Fitting a minibinder to a Knr4/Smi1-like domain

A loop valine, with a glutamate as its neighbour, marked the site chosen on this Knr4/Smi1-like domain-containing protein, offering a small hydrophobic foothold among charged and aromatic side chains. All structures and outcomes here were computed rather than measured, and real binding may differ.

The target sequence was: MSAPDALIPLLGQPSQRNIDTFETLERKWGVAFPREYVEFGRSYGDSTISEFIFVCGPKTLESYAERMSSRMERNPFVPRDFLPTKDGMLLWGNTVEGDQLFLVDRGNSEWNVAAFRRNWSDWYESELTLVEWLHLALTGQIASDWLPEWPKHHTLSPMED

The 92-residue starting binder was: RRRSFRELYAAAQAGDDEAFIELLRIFAAYVERKYGADVDLGDISLEDPADLERVVRFRIARRGQVLDLDLEEVREFLREYAEERLEMLDAR

Predicted structure:
């Protein structure tokens, strides 16, 4: 089962326009990204979910990581560096309220969602993969204390350009 | 302490400067990520409401173009953004 299949009821069918891939960046950074994240990027690209969650796809991941490295330097509430720093977490997105969303390699085949929560100034961790976390978060089953009430139907729109 | 977007917007409309500053942060983040822009809210921290009276410029740069907004223009764009977001949420 493709990783984004669980998200189709929430985000709709993927577009055929997602020809960009993470392969060049994985080679450049020397790391294989989590399979679910790669498949999300292939299916949905660089996207905004319900005008609240911004997901870095192949077009924006590198530039966003570069921008955030200068802005988040010495943030004491983020416990590890993030890619392209070696062995760093994967900064895969952010929210419109300034939360920063990571995937953390905990020695498993899939990485787990973590976050810097801006309004709490703290570090959130989970044992959920990207697709698991998105499914539960977007259906209001987790993280309702810091994520918004969602519209009845989520929207997915491209970021850019 | 934690307010919904609707509560935050209502407080800002009622003159709560801290709520207005938080809306500015949200707006700036939205513009930066959605449109690939770089937003400069001036040299003064938006953590101090008194600074709003001295800083009336928001500078948005995208693709070599710069939009320089005074405070009244920022309030107008923010209202449009907030009303659009509330309409999306109310479409439940």
């Amino acid at each position: 089962m493709s990783a984004p299949d669980a998200l189709i009821p929430l985000l709709g069918q993927p577009s055929q326009r997602n020809i960009d891939t993470f392969e060049t960046l994985e080679r450049k950074w020397g790391v294989a990204f989590p399979r679910e994240y790669v498949e999300f990027g292939r299916s949905y690209g660089d996207s905004t979910i319900s005008e609240f969650i911004f997901v870095c796809g192949p077009k924006t991941l590198e530039s966003y990581a570069e921008r955030m490295s200068s802005r988040m330097e010495r943030n004491p509430f983020v416990p590890r560096d993030f890619l392209p720093t070696k062995d760093g977490m994967l900064l895969w997105g952010n929210t419109v309220e300034g939360d920063q969303l990571f995937l953390v390699d905990r020695g498993n085949s899939e990485w787990n969602v973590a976050a810097f929560r801006r309004n709490w100034s703290d570090w959130y961790e989970s044992e959920l993969t990207l697709v698991e976390w998105l499914h539960l978060a977007l259906t209001g089953q987790i993280a309702s204390d810091w994520l918004p009430e969602w519209p009845k139907h989520h929207t997915l729109s491209p970021m850019e350009d | 302490r934690r307010r919904s977007f609707r509560e935050l917007y209502a407080a800002a409309q009622a003159g709560d400067d801290e709520a207005f500053i938080e809306l500015l942060r949200i707006f700036a983040a939205y513009v930066e990520r959605k449109y690939g822009a770089d937003v400069d809210l001036g040299d003064i921290s938006l953590e101090d409401p008194a600074d709003l009276e001295r800083v009336v410029r928001f500078r948005i740069a995208r693709r070599g173009q710069v939009l320089d907004l005074d405070l009244e223009e920022v309030r107008e764009f923010l209202r449009e953004y907030a009303e659009e977001r509330l309409e999306m949420l109310d479409a439940r």

The binder's second helix laid I26, A29 and Y30 against that valine, the target's V96, while its fourth helix rested on target residues S50 to F52. Each step altered the template, meaning the best design up to that point.

R62→K + E87→A + M88→L was predicted to benefit binding relative to the starting template. In the binder's second strand, R62 had only grazed the target's E160 and D161, whereas lysine formed a salt bridge with E160. In the fourth helix, M88 had rested on the target's S50 and E51, and leucine merely brushed E51 and P151. Position 87 made no lasting contact in either form. The salt bridge was a plausible contributor, but no substitution was isolated, and all three were carried forward.

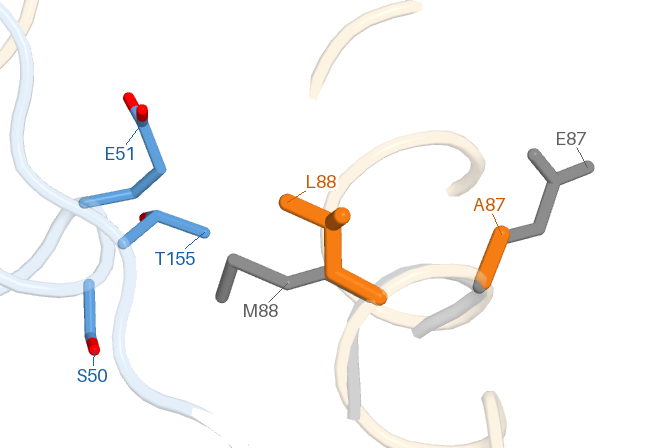
M88→L and E87→A are shown with target S50, E51 and T155, with old side chains in gray, new ones in orange and target residues in blue. Here and below, any dashes link polar atoms that lie close in one sampled model; some don't hold up in repeat predictions, and the text doesn't count them.

I'd call K34→H a predicted winner, and it joined the template. Near the end of the second helix, lysine had paired with the target's E51 and hydrogen-bonded to S157. Histidine instead hydrogen-bonded to the target's T48 and lay against T48 and S157, keeping the backbone bond to E160. Binder Y30 lost its hydrogen bond to target E51, but binder Y35, K62 and L88 gained contacts with target E160, D161 and E51, respectively. A compact polar ring apparently suited this surface better than a flexible cation.

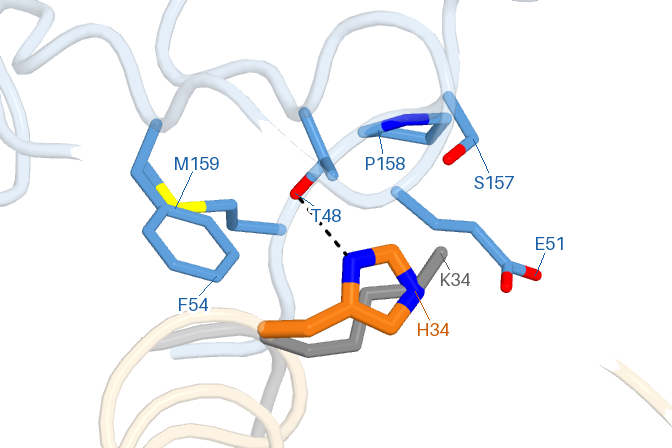
K34→H is shown with target T48, E51, F54 and S157.

Under H34→Y, predicted affinity fell sharply. Histidine had nestled against the target's T48 and S157, but with tyrosine the binder could not be placed reliably. The larger ring may have been too bulky to make the same fit.

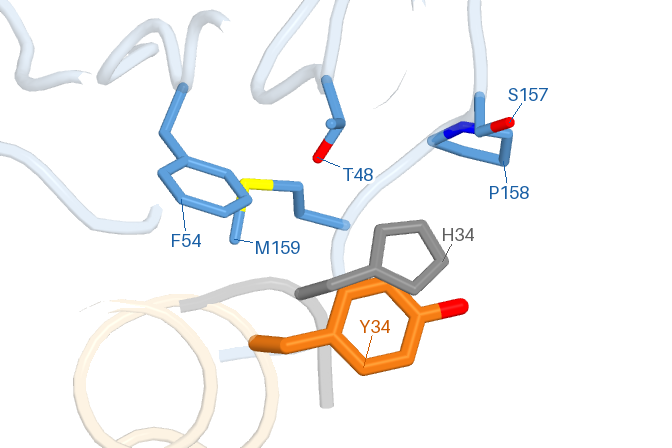
H34→Y is shown with target T48, F54 and S157.

V66→P was expected to be highly detrimental relative to the template. This valine, in the binder's third strand, had no persistent target contact, so the contacts did not explain why the variant gave no dependable complex. Proline lacks the backbone NH used in strand pairing and may have disturbed the binder's own fold.

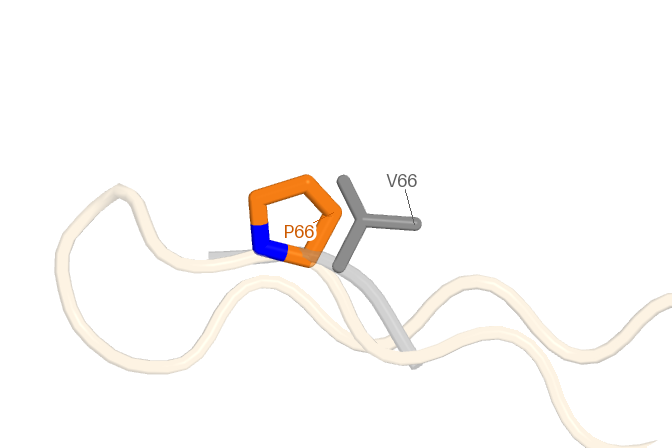
V66→P is laid onto the template's pose, with no target residue near enough to draw.

I'd call R2→H a heavy loser for predicted binding. From the binder's N-terminal loop, arginine had formed a salt bridge with the target's E97, hydrogen-bonded to the W146 backbone and stretched along W146, L147 and P148. Histidine exchanged all this for a hydrogen bond to the target's N119. Shorter and mostly uncharged, it probably could not serve both the acid and the loop.

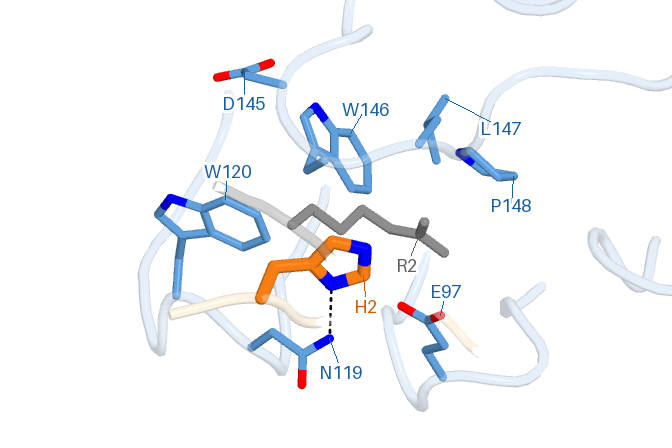
R2→H is shown with target E97, N119 and W146 to P148.

Under Y30→F, computed affinity dropped steeply, and no trustworthy binding arrangement emerged. This second-helix tyrosine had leaned on the target's E51 and F54. Removing only its hydroxyl suggested that the group mattered, but the contacts did not show why, since its hydrogen bond to E51 was already absent from the template.

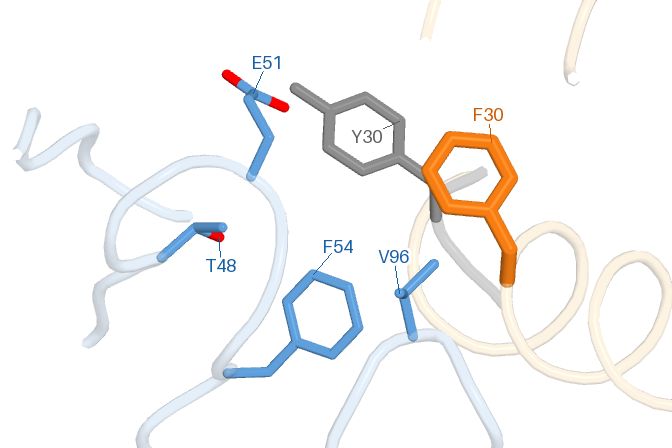
Y30→F is shown with target T48, E51, F54 and V96.

R92→H was predicted to harm binding greatly. The binder's terminal arginine had only skimmed the target's H153 in the template, yet histidine left the whole placement uncertain. So light a contact did not account for the loss.

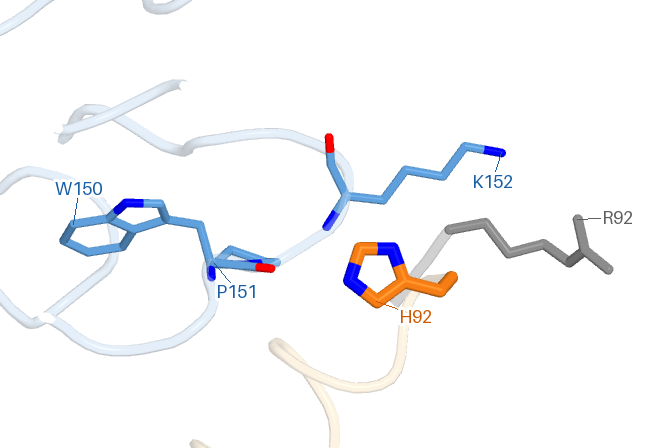
R92→H is laid onto the template's pose beside target W150, P151 and K152.

I'd call H34→R a predicted loser by a wide margin. Arginine kept the backbone bond to the target's E160 and reached the P158 backbone, but gave up T48 and S157. Binder Y30 regained its bond to target E51, while binder R2, Y35 and K62 lost contacts with target P148, E160 and D161. As with lysine, a long cation seemed a poorer match here than histidine.

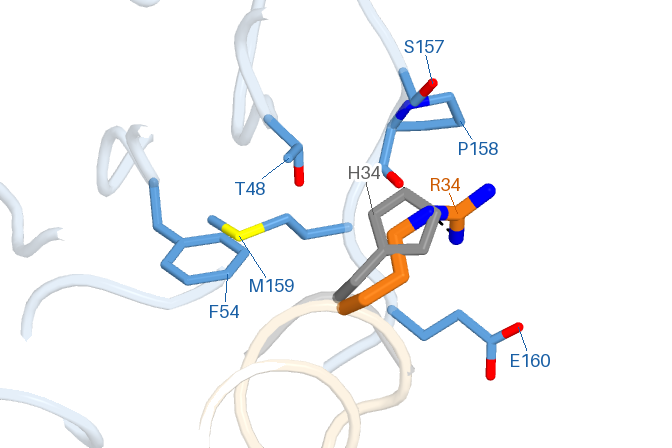
H34→R is shown with target T48, S157, P158 and E160.

Under L89→F, modelled affinity went far down. Leucine in the fourth helix had sat against the target's P151, and phenylalanine yielded no convincing complex. Aromatic rings often stack well on proline, but this spot may have lacked the room.

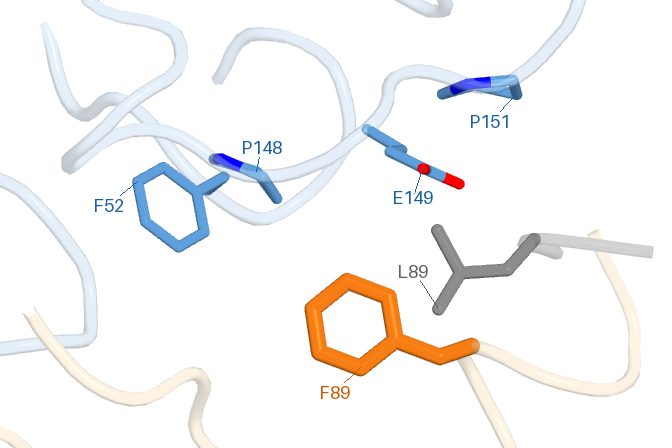
L89→F is shown with target F52, P148, E149 and P151.

R85→F was expected to be strongly detrimental relative to the template. This fourth-helix arginine had made only glancing contact with the target's E51, F52 and V96, and the variant could not be positioned with any certainty. Losing a positive charge near E51 may have mattered, though the contacts offered little explanation.

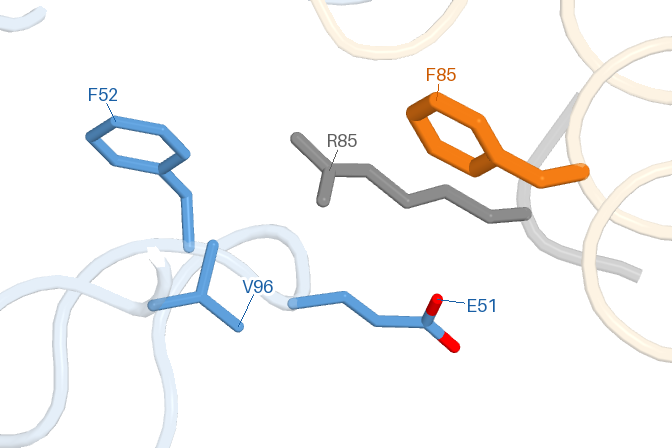
R85→F is laid onto the template's pose beside target E51, F52 and V96.

I'd call I26→M a winner for predicted binding, and it was carried forward. Both side chains reached from the second helix to cover the target's V96 and E97. Elsewhere, binder L88 settled onto target P151, although binder D38 lost a salt bridge to target R67 and binder E22 moved near the like-charged target E97. These mixed changes did not clearly explain the gain, but unbranched, flexible methionine may have followed the surface more closely.

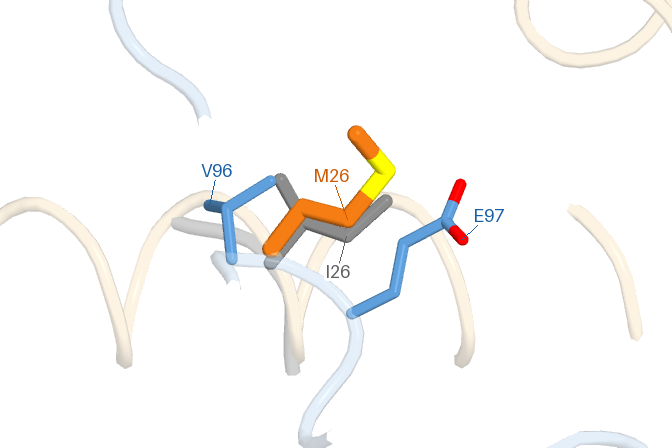
I26→M is shown with target V96 and E97.

Under H34→S + R85→K + L88→M, predicted affinity plunged, and no reliable complex remained. In the template, H34 had engaged the target's T48 and S157, R85 had bonded to its S50 backbone, and L88 had covered its S50, E51 and P151. Serine may have been too small to stand in for histidine, but the blame could not be divided among the substitutions.

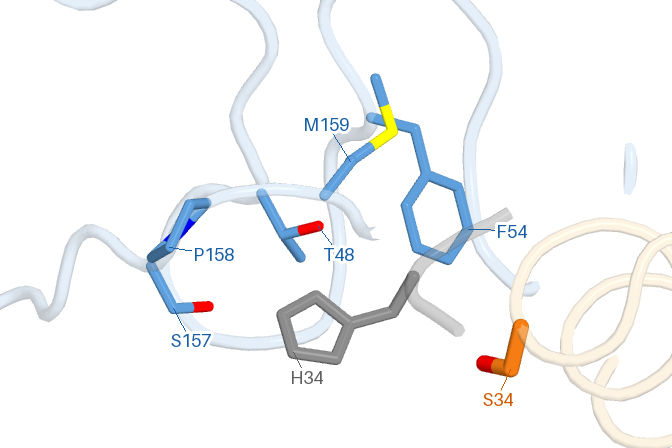
H34→S is shown with target T48, F54 and S157.

R2→V + E22→R + G36→S was predicted to be roughly neutral, and the template stood. Valine lay against the target's D145 and W146 but lost the salt bridge to E97. On the second helix, the new R22 took over that pairing, where E22 had faced E97 with a like charge and bridged to the target's R118. Binder E47 now paired with R118, and the loop serine turned glycine's faint contact with target E160 into a hydrogen bond to its backbone. These gains may have offset the loss of R2.

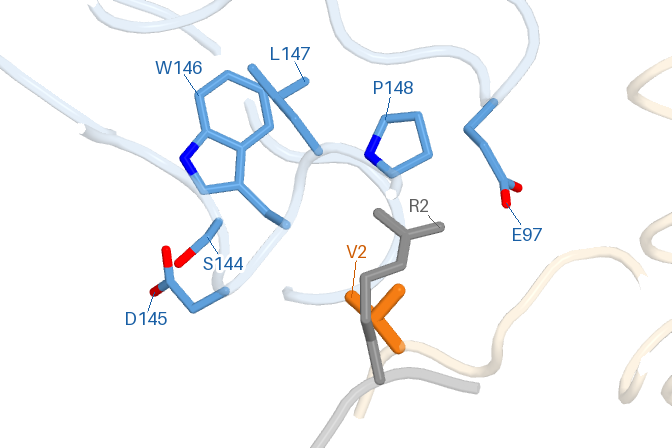
R2→V is shown with target E97, D145 and W146.

I'd call D17→P + M26→I + K62→R a predicted loser. Position 17, in the second helix, had no stable target contact before or after. Isoleucine still covered the target's V96 and E97, and arginine kept lysine's bonds to its E160 and D161. Binder E22 moved away from target E97, but binder R85 lost its bond to the target's S50 backbone. Undoing the favorable methionine probably contributed, though the other substitutions could also have had a cost.

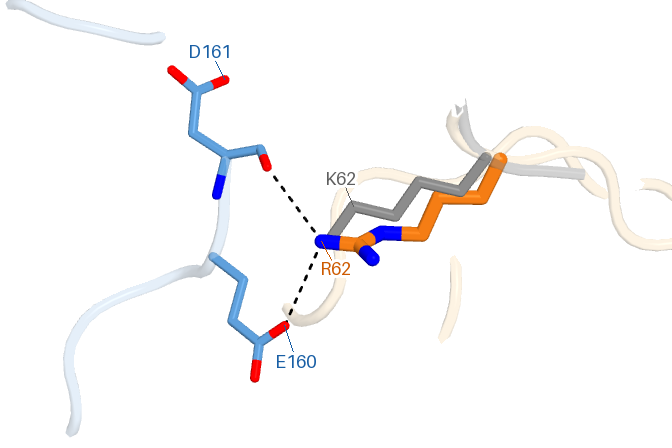
K62→R is shown with target E160 and D161.

Under R2→Q, expected affinity fell a long way, leaving the binder's placement unresolved. Glutamine can donate hydrogen bonds, but it could not replace arginine's salt bridge to the target's E97, and this variant had no R22 to supply one. That missing charge was a plausible cause.

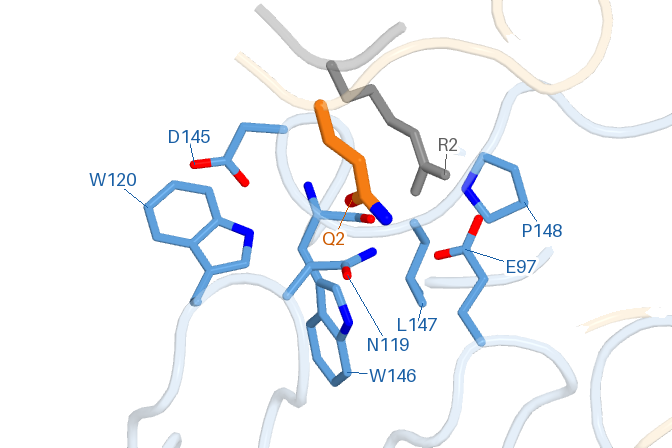
R2→Q is laid onto the template's pose beside target E97 and W146 to P148.

A29→S was predicted to be about neutral relative to the template and was not kept. Alanine and serine both rested on the target's V96 from the second helix, suggesting that this close approach tolerated a hydroxyl without profiting from it.

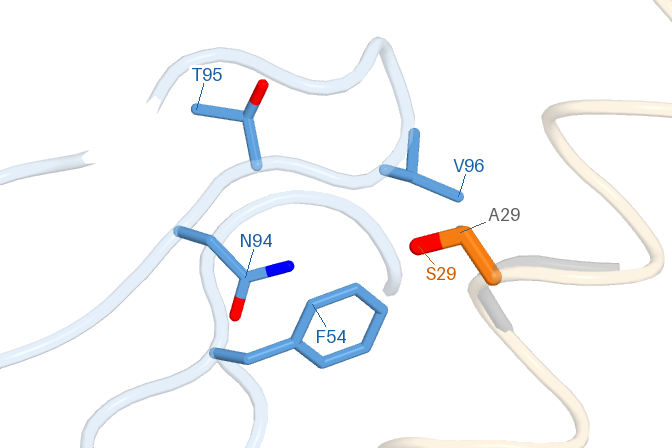
A29→S is shown with target F54, N94, T95 and V96.

The best design combined I26→M + K34→H + R62→K + E87→A + M88→L and was predicted to bind far better than the start.

Its sequence was: RRRSFRELYAAAQAGDDEAFIELLRMFAAYVERHYGADVDLGDISLEDPADLERVVRFRIAKRGQVLDLDLEEVREFLREYAEERLALLDAR

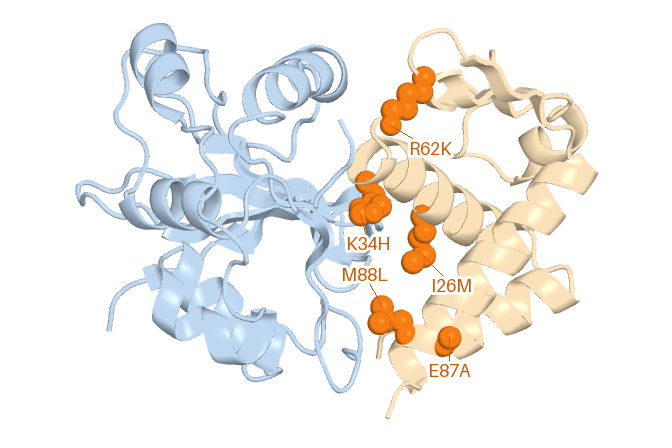
The final complex is shown with the target in pale blue, the binder in pale orange and the side chains that differ from the start as orange spheres.

The predictions favored an interface carried by the binder's second helix: methionine at 26 over the target's V96 and E97, a small residue at 29, tyrosine at 30 against the target's E51 and F54, and histidine at 34 against its T48 and S157. Binder R33, lying on target F54, Y64 and N94, was never varied. They also favored positive charge beside the target's acids, with arginine at binder position 2, or perhaps 22, for E97 and a basic residue at 62 for E160. In the fourth helix, the preferred design set R85 against the target's S50 backbone and leucines 88 and 89 against its P151.

The predictions argued against tyrosine or a long cation at binder position 34, phenylalanine at 30, 85 or 89, proline in the strand at 66, and removing R2 without another partner for the target's E97. They also disfavored histidine at 92, for reasons the contacts left open.